Client: The target is a GYD domain-containing protein: MVRYLVLLKFTDQGIRNVADSIDRATAFRKAARDKGAEVEAHFWTLGAYDGVFILRAPDEATAAGLVLGLGHTASVSTNMLRAFDEAEFEEVLGHAT

The starting minibinder is: DDDDIEQTKVVSVVGGIREVEYGFSVPLASAAAFAAAVRRVARIIRAKEAKGYLLVEMNQKADPDDGVLSINIQLNSLRFADDDDDDDDQ

Backbone model:
């Protein structure tokens, strides 16, 4: 399993249709589960970004495909970052030293 | 459709870390081009994973005025590599 942090900004289209953002999040959770992935957490945010979620997926290609589907609607832009919990990051540090 | 996808590749080495960046520009109105872009992104990710890279970042942004979806992916390897990644474009 791999984990990604996904940051969202609404496009101009997404802002005009912001009332749909909860339904879009619900649809994404279902699409993720259908591919063996899970949204571990999701928040709508203020400031530099409009939302953030944590995606756990069986592999990197599955995560990328799911998140690409969000951007194709032209309602959000996304920044997807590989994320590690403490145990996973200890493994990364072991390879770096 | 692969014919409608523009792709770029940039390679850099910073502090012994090899970084590879791929950019894609995909027509928003074409479901076929989008599906082809998803397949190409997945193929690149799997090929780089086999060489010890991690997909560390992906960004995407739609431009409705230009009618394109811009996709950018970044993969990092902890192995220092002096050559070889120029062969991954096709």

Consultant: All structures and outcomes here are computational predictions about the interface, not measurements.

Client: The first variant changes binder valine 41 to tyrosine, leucine 54 to asparagine and leucine 55 to alanine. Val41 contacts target Leu68, Leu54 grazes target Glu60 and Arg82, and Leu55 meets target Tyr4 and Glu60 through packing and backbone hydrogen bonds. Is affinity likely to rise or fall?

Consultant: It is predicted to fall sharply. No reliable bound arrangement emerges, so contacts cannot explain why. The starting design remains the current lead.

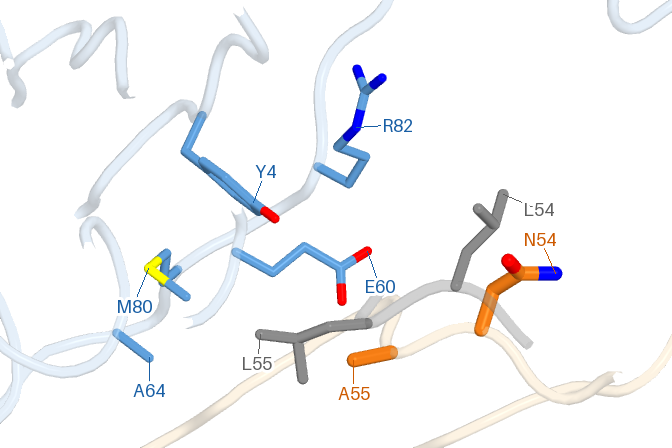
Leucine 55 to alanine and leucine 54 to asparagine (old side chains gray, new orange), with target Tyr4, Glu60 and Arg82 in blue. Each close-up shows one of several predicted models, with close polar atoms joined by dashes; the description keeps to bonds found in a majority of the models.

Client: Is glutamine 60 to leucine with alanine 62 to tryptophan an improvement? Binder Gln60 hydrogen-bonds to target Val67 and Thr78, and Ala62 touches target Ala74.

Consultant: No, it's a predicted step backward. Leu60 keeps the backbone bond to target Thr78 but loses the side-chain bonds, while Trp62 reaches target Thr11 as well as Ala74. Either side chain may fit poorly.

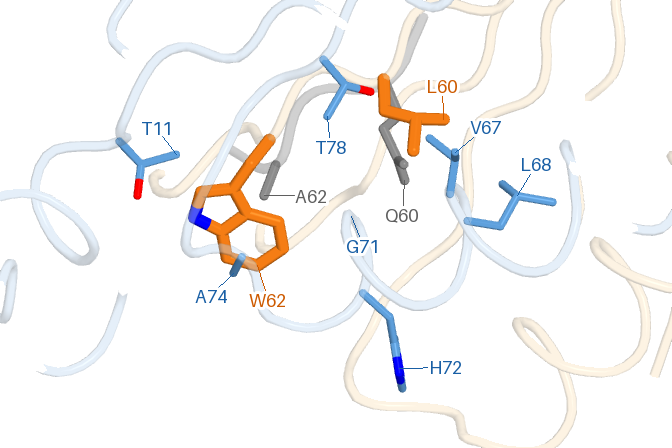
Glutamine 60 to leucine and alanine 62 to tryptophan, near target Thr11, Val67, Ala74 and Thr78.

Client: If we change alanine 42 to glutamine and the same glutamine 60 to alanine, does the binder hold on differently? Ala42, in its helix, only brushes target Ala61.

Consultant: Yes, it is predicted to hold far better, and becomes the current lead. Gln42 rests against target Ala61 and hydrogen-bonds to its backbone, plausibly anchoring the helix. Ala60 keeps just the backbone bond to target Thr78.

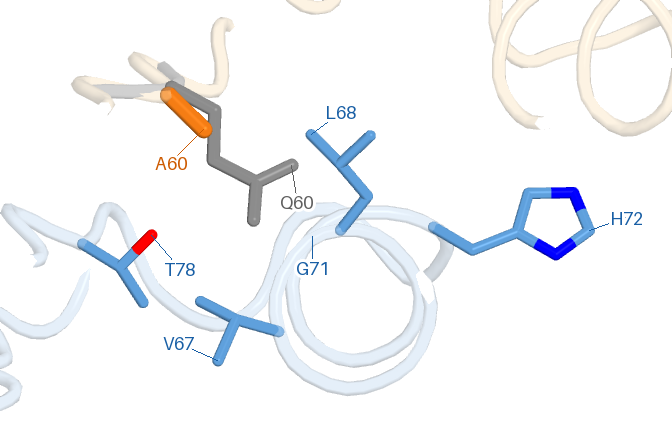
Glutamine 60 to alanine, near target Val67, Leu68 and Thr78.

Client: Assess leucine 55 to tyrosine with glutamate 57 to leucine. In the binder's third strand, Leu55 holds target Tyr4 and Glu60, while Glu57 hydrogen-bonds to target Asn79 and touches Leu81.

Consultant: A large affinity loss is predicted. Tyr55 shifts to target Arg82 and Phe84, Leu57 makes little contact, and binder Val56 loses its backbone bond to target Arg82. The pairing of binder and target strands seems disturbed.

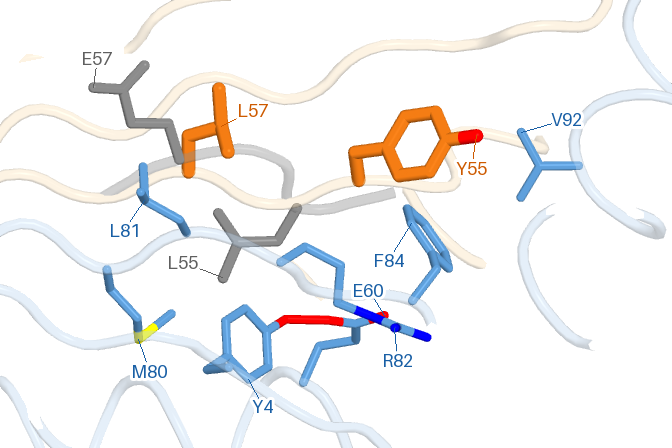
Leucine 55 to tyrosine and glutamate 57 to leucine, near target Tyr4, Glu60, Arg82 and Phe84.

Client: Do aspartate 2 to glutamate, proline 64 to arginine and serine 77 to alanine improve the binder? Only Pro64, in a loop, has steady contacts, with target Thr11, Gln13 and Ala74.

Consultant: No, predicted binding is worse. Arg64 trades that packing for a hydrogen bond to target Gln13, though the loss cannot be assigned to it alone.

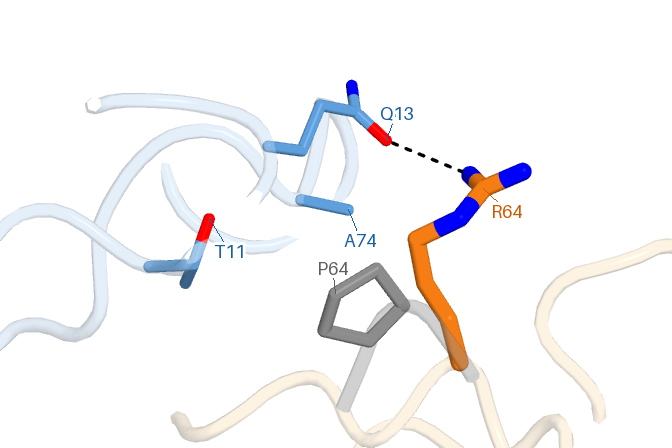
Proline 64 to arginine, near target Thr11, Gln13 and Ala74.

Client: Does the hold change with alanine 37 to valine and the same proline 64 to leucine? Binder Ala37 has no lasting target contact.

Consultant: Not really; the modelled hold is similar, so the current lead stays. Val37 remains out of contact and Leu64 touches only target Gln13, suggesting that proline's wider packing is dispensable.

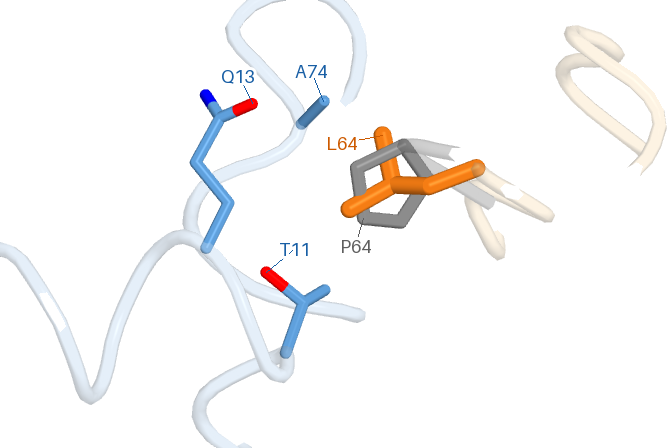
Proline 64 to leucine, near target Thr11, Gln13 and Ala74.

Client: Would lysine 61 to glutamate, alanine 62 to lysine and proline 64 to aspartate gain or lose affinity? Just before that loop proline, Lys61 skims target Ser77, and Ala62 contacts target Ala74 and Ser77.

Consultant: They are expected to lose affinity. Glu61 leans on target Ser77 and Lys62 adds target Thr11, but Asp64 gives up the loop's packing and approaches target Asp12. Repulsion between those negative charges may contribute.

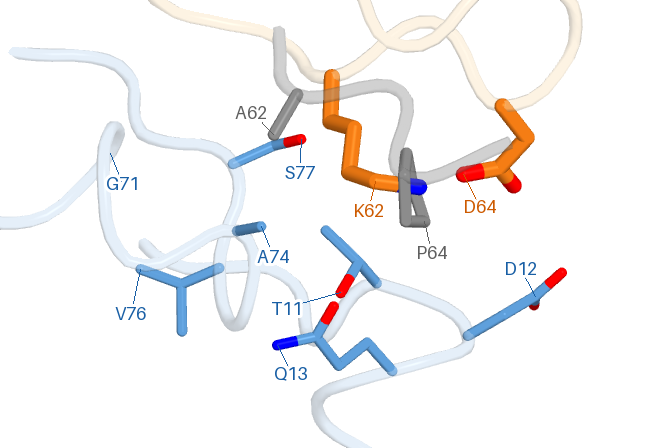
Alanine 62 to lysine and proline 64 to aspartate, near target Thr11, Asp12 and Ala74.

Client: Is threonine 8 to serine with alanine 60 to glutamine an improvement? Binder Thr8 has no steady contact, and Ala60 has only its backbone bond to target Thr78.

Consultant: No, it's computed to be on par. Ser8 adds no contact, while Gln60 restores side-chain hydrogen bonds to target Val67 and Thr78 without evident benefit. This suggests the earlier gain comes from binder Gln42.

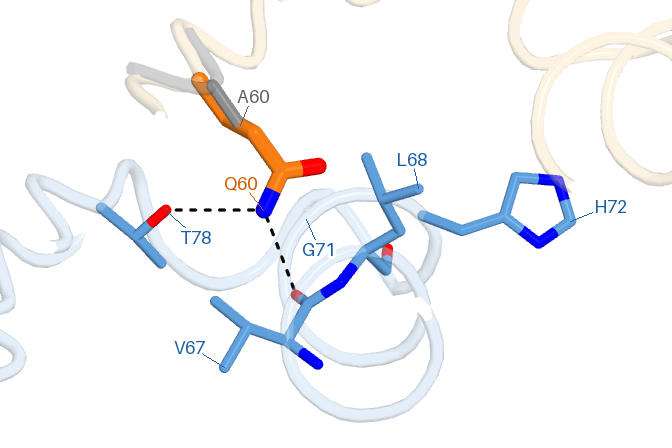
Alanine 60 to glutamine, near target Val67, Leu68 and Thr78.

Client: Does the binder hold differently with serine 25 to arginine, alanine 60 to glutamine and proline 64 to leucine? Ser25 lacks steady contacts, Ala60 pairs with target Thr78, and Pro64 touches target Thr11, Gln13 and Ala74.

Consultant: Not really, by prediction. Arg25 finds no partner, Gln60 regains its bonds and Leu64 makes only faint contact. Positions 60 and 64 again seem to allow some variation.

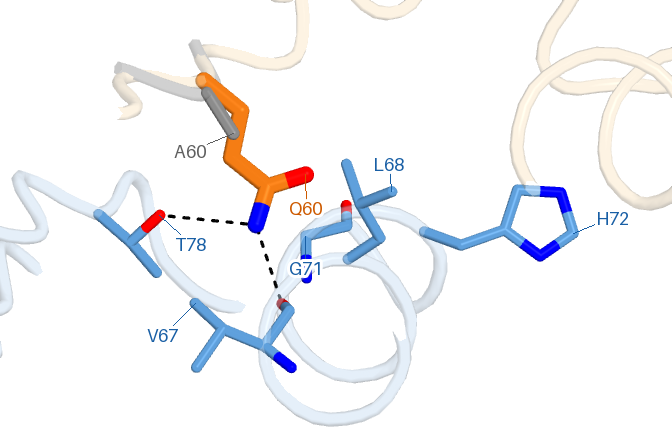
Alanine 60 to glutamine, near target Val67, Gly71 and Thr78.

Client: Assess aspartate 4 to glutamate, glutamine 42 to alanine and alanine 60 to glutamine. Binder Asp4 has no stable contact, while Gln42 bonds to target Ala61 and Ala60 to target Thr78.

Consultant: Predicted affinity drops steeply. Glu4 stays unengaged and Gln60 recovers its bonds, but Ala42 hardly reaches target Ala61. Since Gln60 is tolerated in the previous two variants, losing Gln42 is the likely cause.

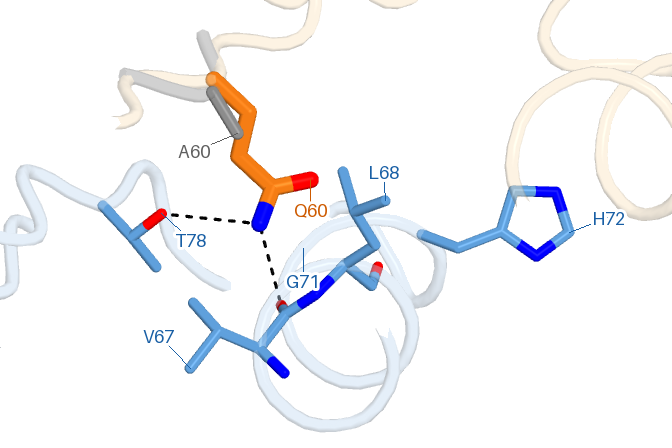
Alanine 60 to glutamine, near target Val67, Leu68, Gly71 and Thr78.

Client: Does arginine 46 to lysine with leucine 55 to proline improve on the current lead? Arg46 touches target Ala61, and Leu55 bonds to target Tyr4 and Glu60.

Consultant: No, it's a large predicted step backward. Lys46 keeps its contact, but Pro55 retains only packing against target Glu60. Proline has no backbone amide hydrogen and suits strands poorly, which may explain the lost bonds.

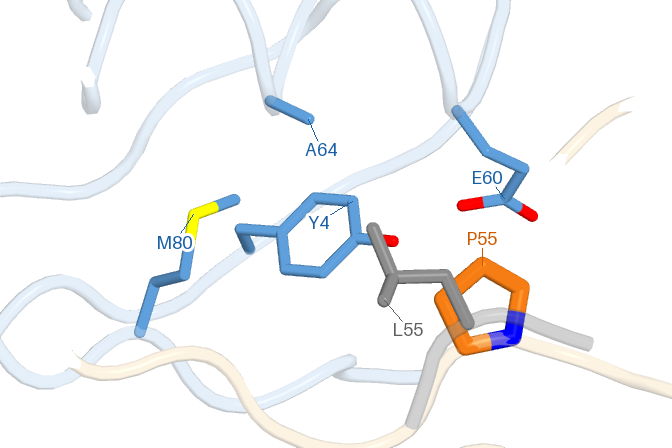
Leucine 55 to proline, near target Tyr4 and Glu60.

Client: If we swap in arginine 18 to proline and glutamine 42 to leucine, does the hold change? Binder Arg18 makes no steady contact, and Gln42 bonds to the backbone of target Ala61.

Consultant: Yes, the modelled hold is far weaker. Leu42 still touches target Ala61, but its side chain cannot hydrogen-bond, so packing alone appears insufficient. Pro18 could also disrupt the binder's second strand.

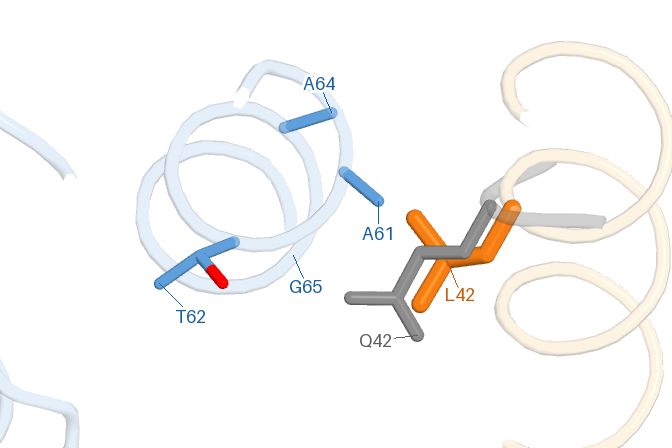
Glutamine 42 to leucine, near target Ala61, Thr62 and Gly65.

Client: Is affinity likely to rise or fall with glutamine 42 to isoleucine, leucine 54 to isoleucine and leucine 55 to valine? Gln42 holds target Ala61, Leu54 grazes target Glu60 and Arg82, and Leu55 lies against target Tyr4 and Glu60.

Consultant: It is predicted to fall a long way. Ile54 gains packing against target Glu60, but Ile42 lacks the hydrogen bond, and the shorter Val55 keeps its backbone bonds while losing packing against target Tyr4. Either loss could matter.

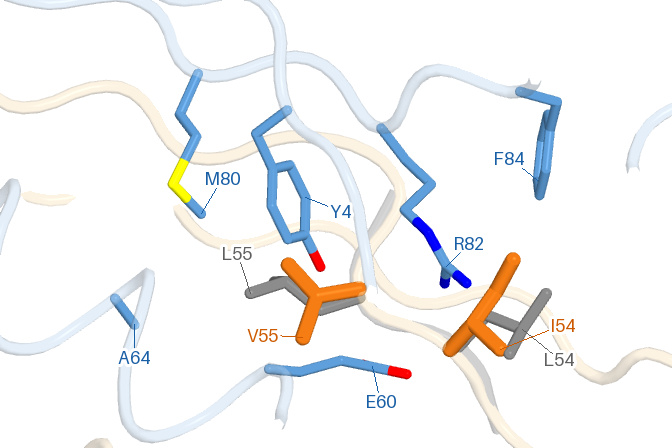
Leucine 55 to valine and leucine 54 to isoleucine, near target Tyr4, Glu60 and Arg82.

Client: Are glutamate 49 to histidine, lysine 61 to serine and leucine 69 to tyrosine an improvement? Binder Glu49 has no steady contact, Lys61 skims target Ser77, and Leu69, in the fourth strand, touches target Gly71.

Consultant: Yes, a predicted improvement, and this becomes the current lead. Tyr69 lies against target Leu68, Gly71 and His72 and hydrogen-bonds to the backbone of Leu68 and His72. Ser61 contacts target Ser77, and His49 brushes target Glu60. Tyrosine's ring and hydroxyl plausibly suit this target helix, though no replacement is tested alone.

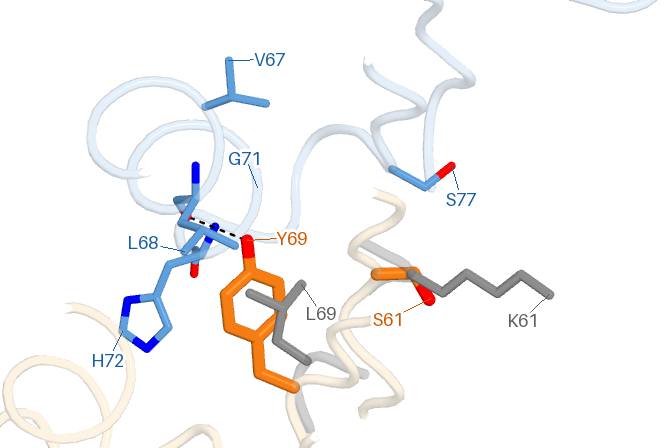
Leucine 69 to tyrosine and lysine 61 to serine, near target Leu68, Gly71, His72 and Ser77.

Client: Does the binder hold differently with serine 25 to alanine, alanine 37 to valine and proline 64 to arginine? None steadily contacts the target in the current lead.

Consultant: Not really; predicted binding is about the same. Only Arg64 engages, touching and hydrogen-bonding to target Gln13. The like charge of nearby target Arg16 may offset that.

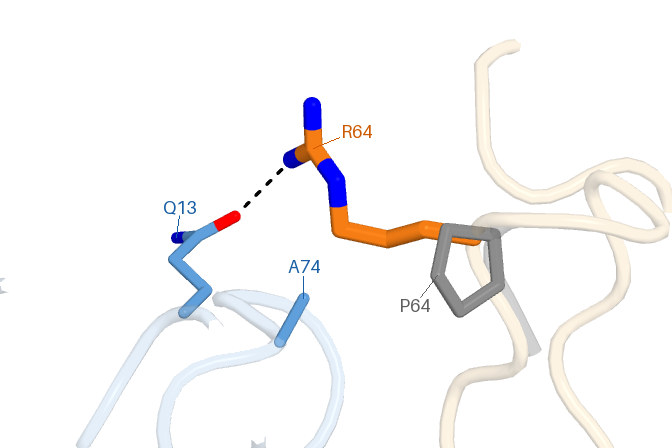
Proline 64 to arginine, near target Gln13 and Ala74.

Client: Assess valine 41 to isoleucine with valine 56 to isoleucine. Val41 touches target Leu68, and Val56 pairs backbones with target Arg82.

Consultant: Affinity is expected to hold steady. Both contacts persist, so the extra carbons seem to fit without helping.

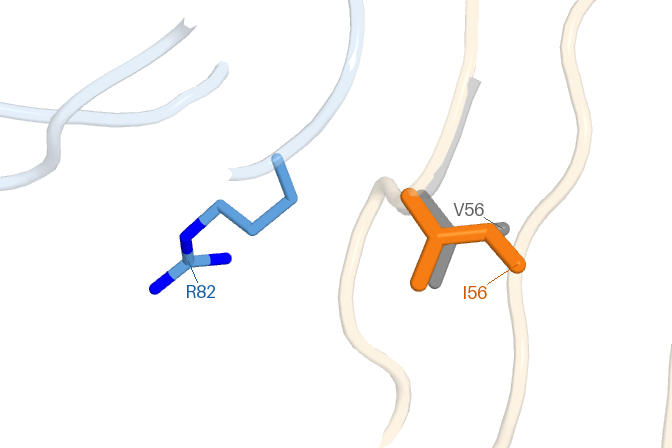
Valine 56 to isoleucine, near target Arg82.

Client: Which design comes out best overall?

Consultant: The one carrying Gln42, His49, Ala60, Ser61 and Tyr69, predicted to bind far better than the start, with a confidently modelled interface: DDDDIEQTKVVSVVGGIREVEYGFSVPLASAAAFAAAVRRVQRIIRAKHAKGYLLVEMNASADPDDGVYSINIQLNSLRFADDDDDDDDQ

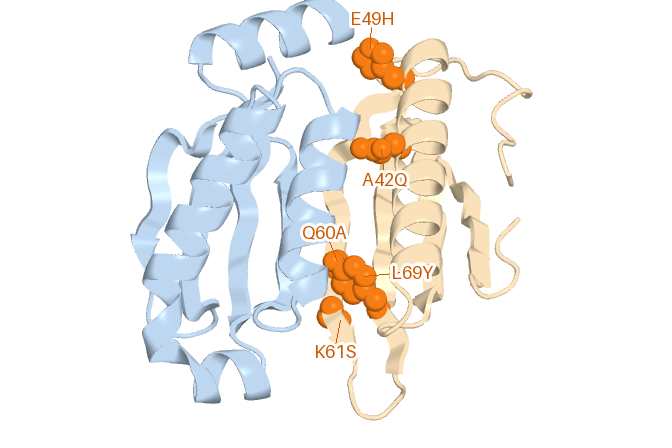
The final complex, with the target pale blue, the binder pale orange and side chains that differ from the start as orange spheres.

Client: What does this target want from a binder?

Consultant: The predictions favor a binder strand whose positions 56, 58 and 60 pair backbones with target Arg82, Met80 and Thr78. Hydrophobic binder residues Phe34, Val38, Val41, Met58 and Ile71 gather around target Leu68. Side chains that both pack and hydrogen-bond to the target's helix backbone also appear favored: glutamine at binder position 42 and probably tyrosine at 69.

On the binder, position 60 accepts alanine or glutamine, and 41 and 56 accept valine or isoleucine. Leu55 looks worth keeping against target Tyr4 and Glu60, since every variant replacing it fares far worse, although always alongside other replacements. The predictions argue against nonpolar side chains at 42, proline within the strands, and a negative charge near target Asp12.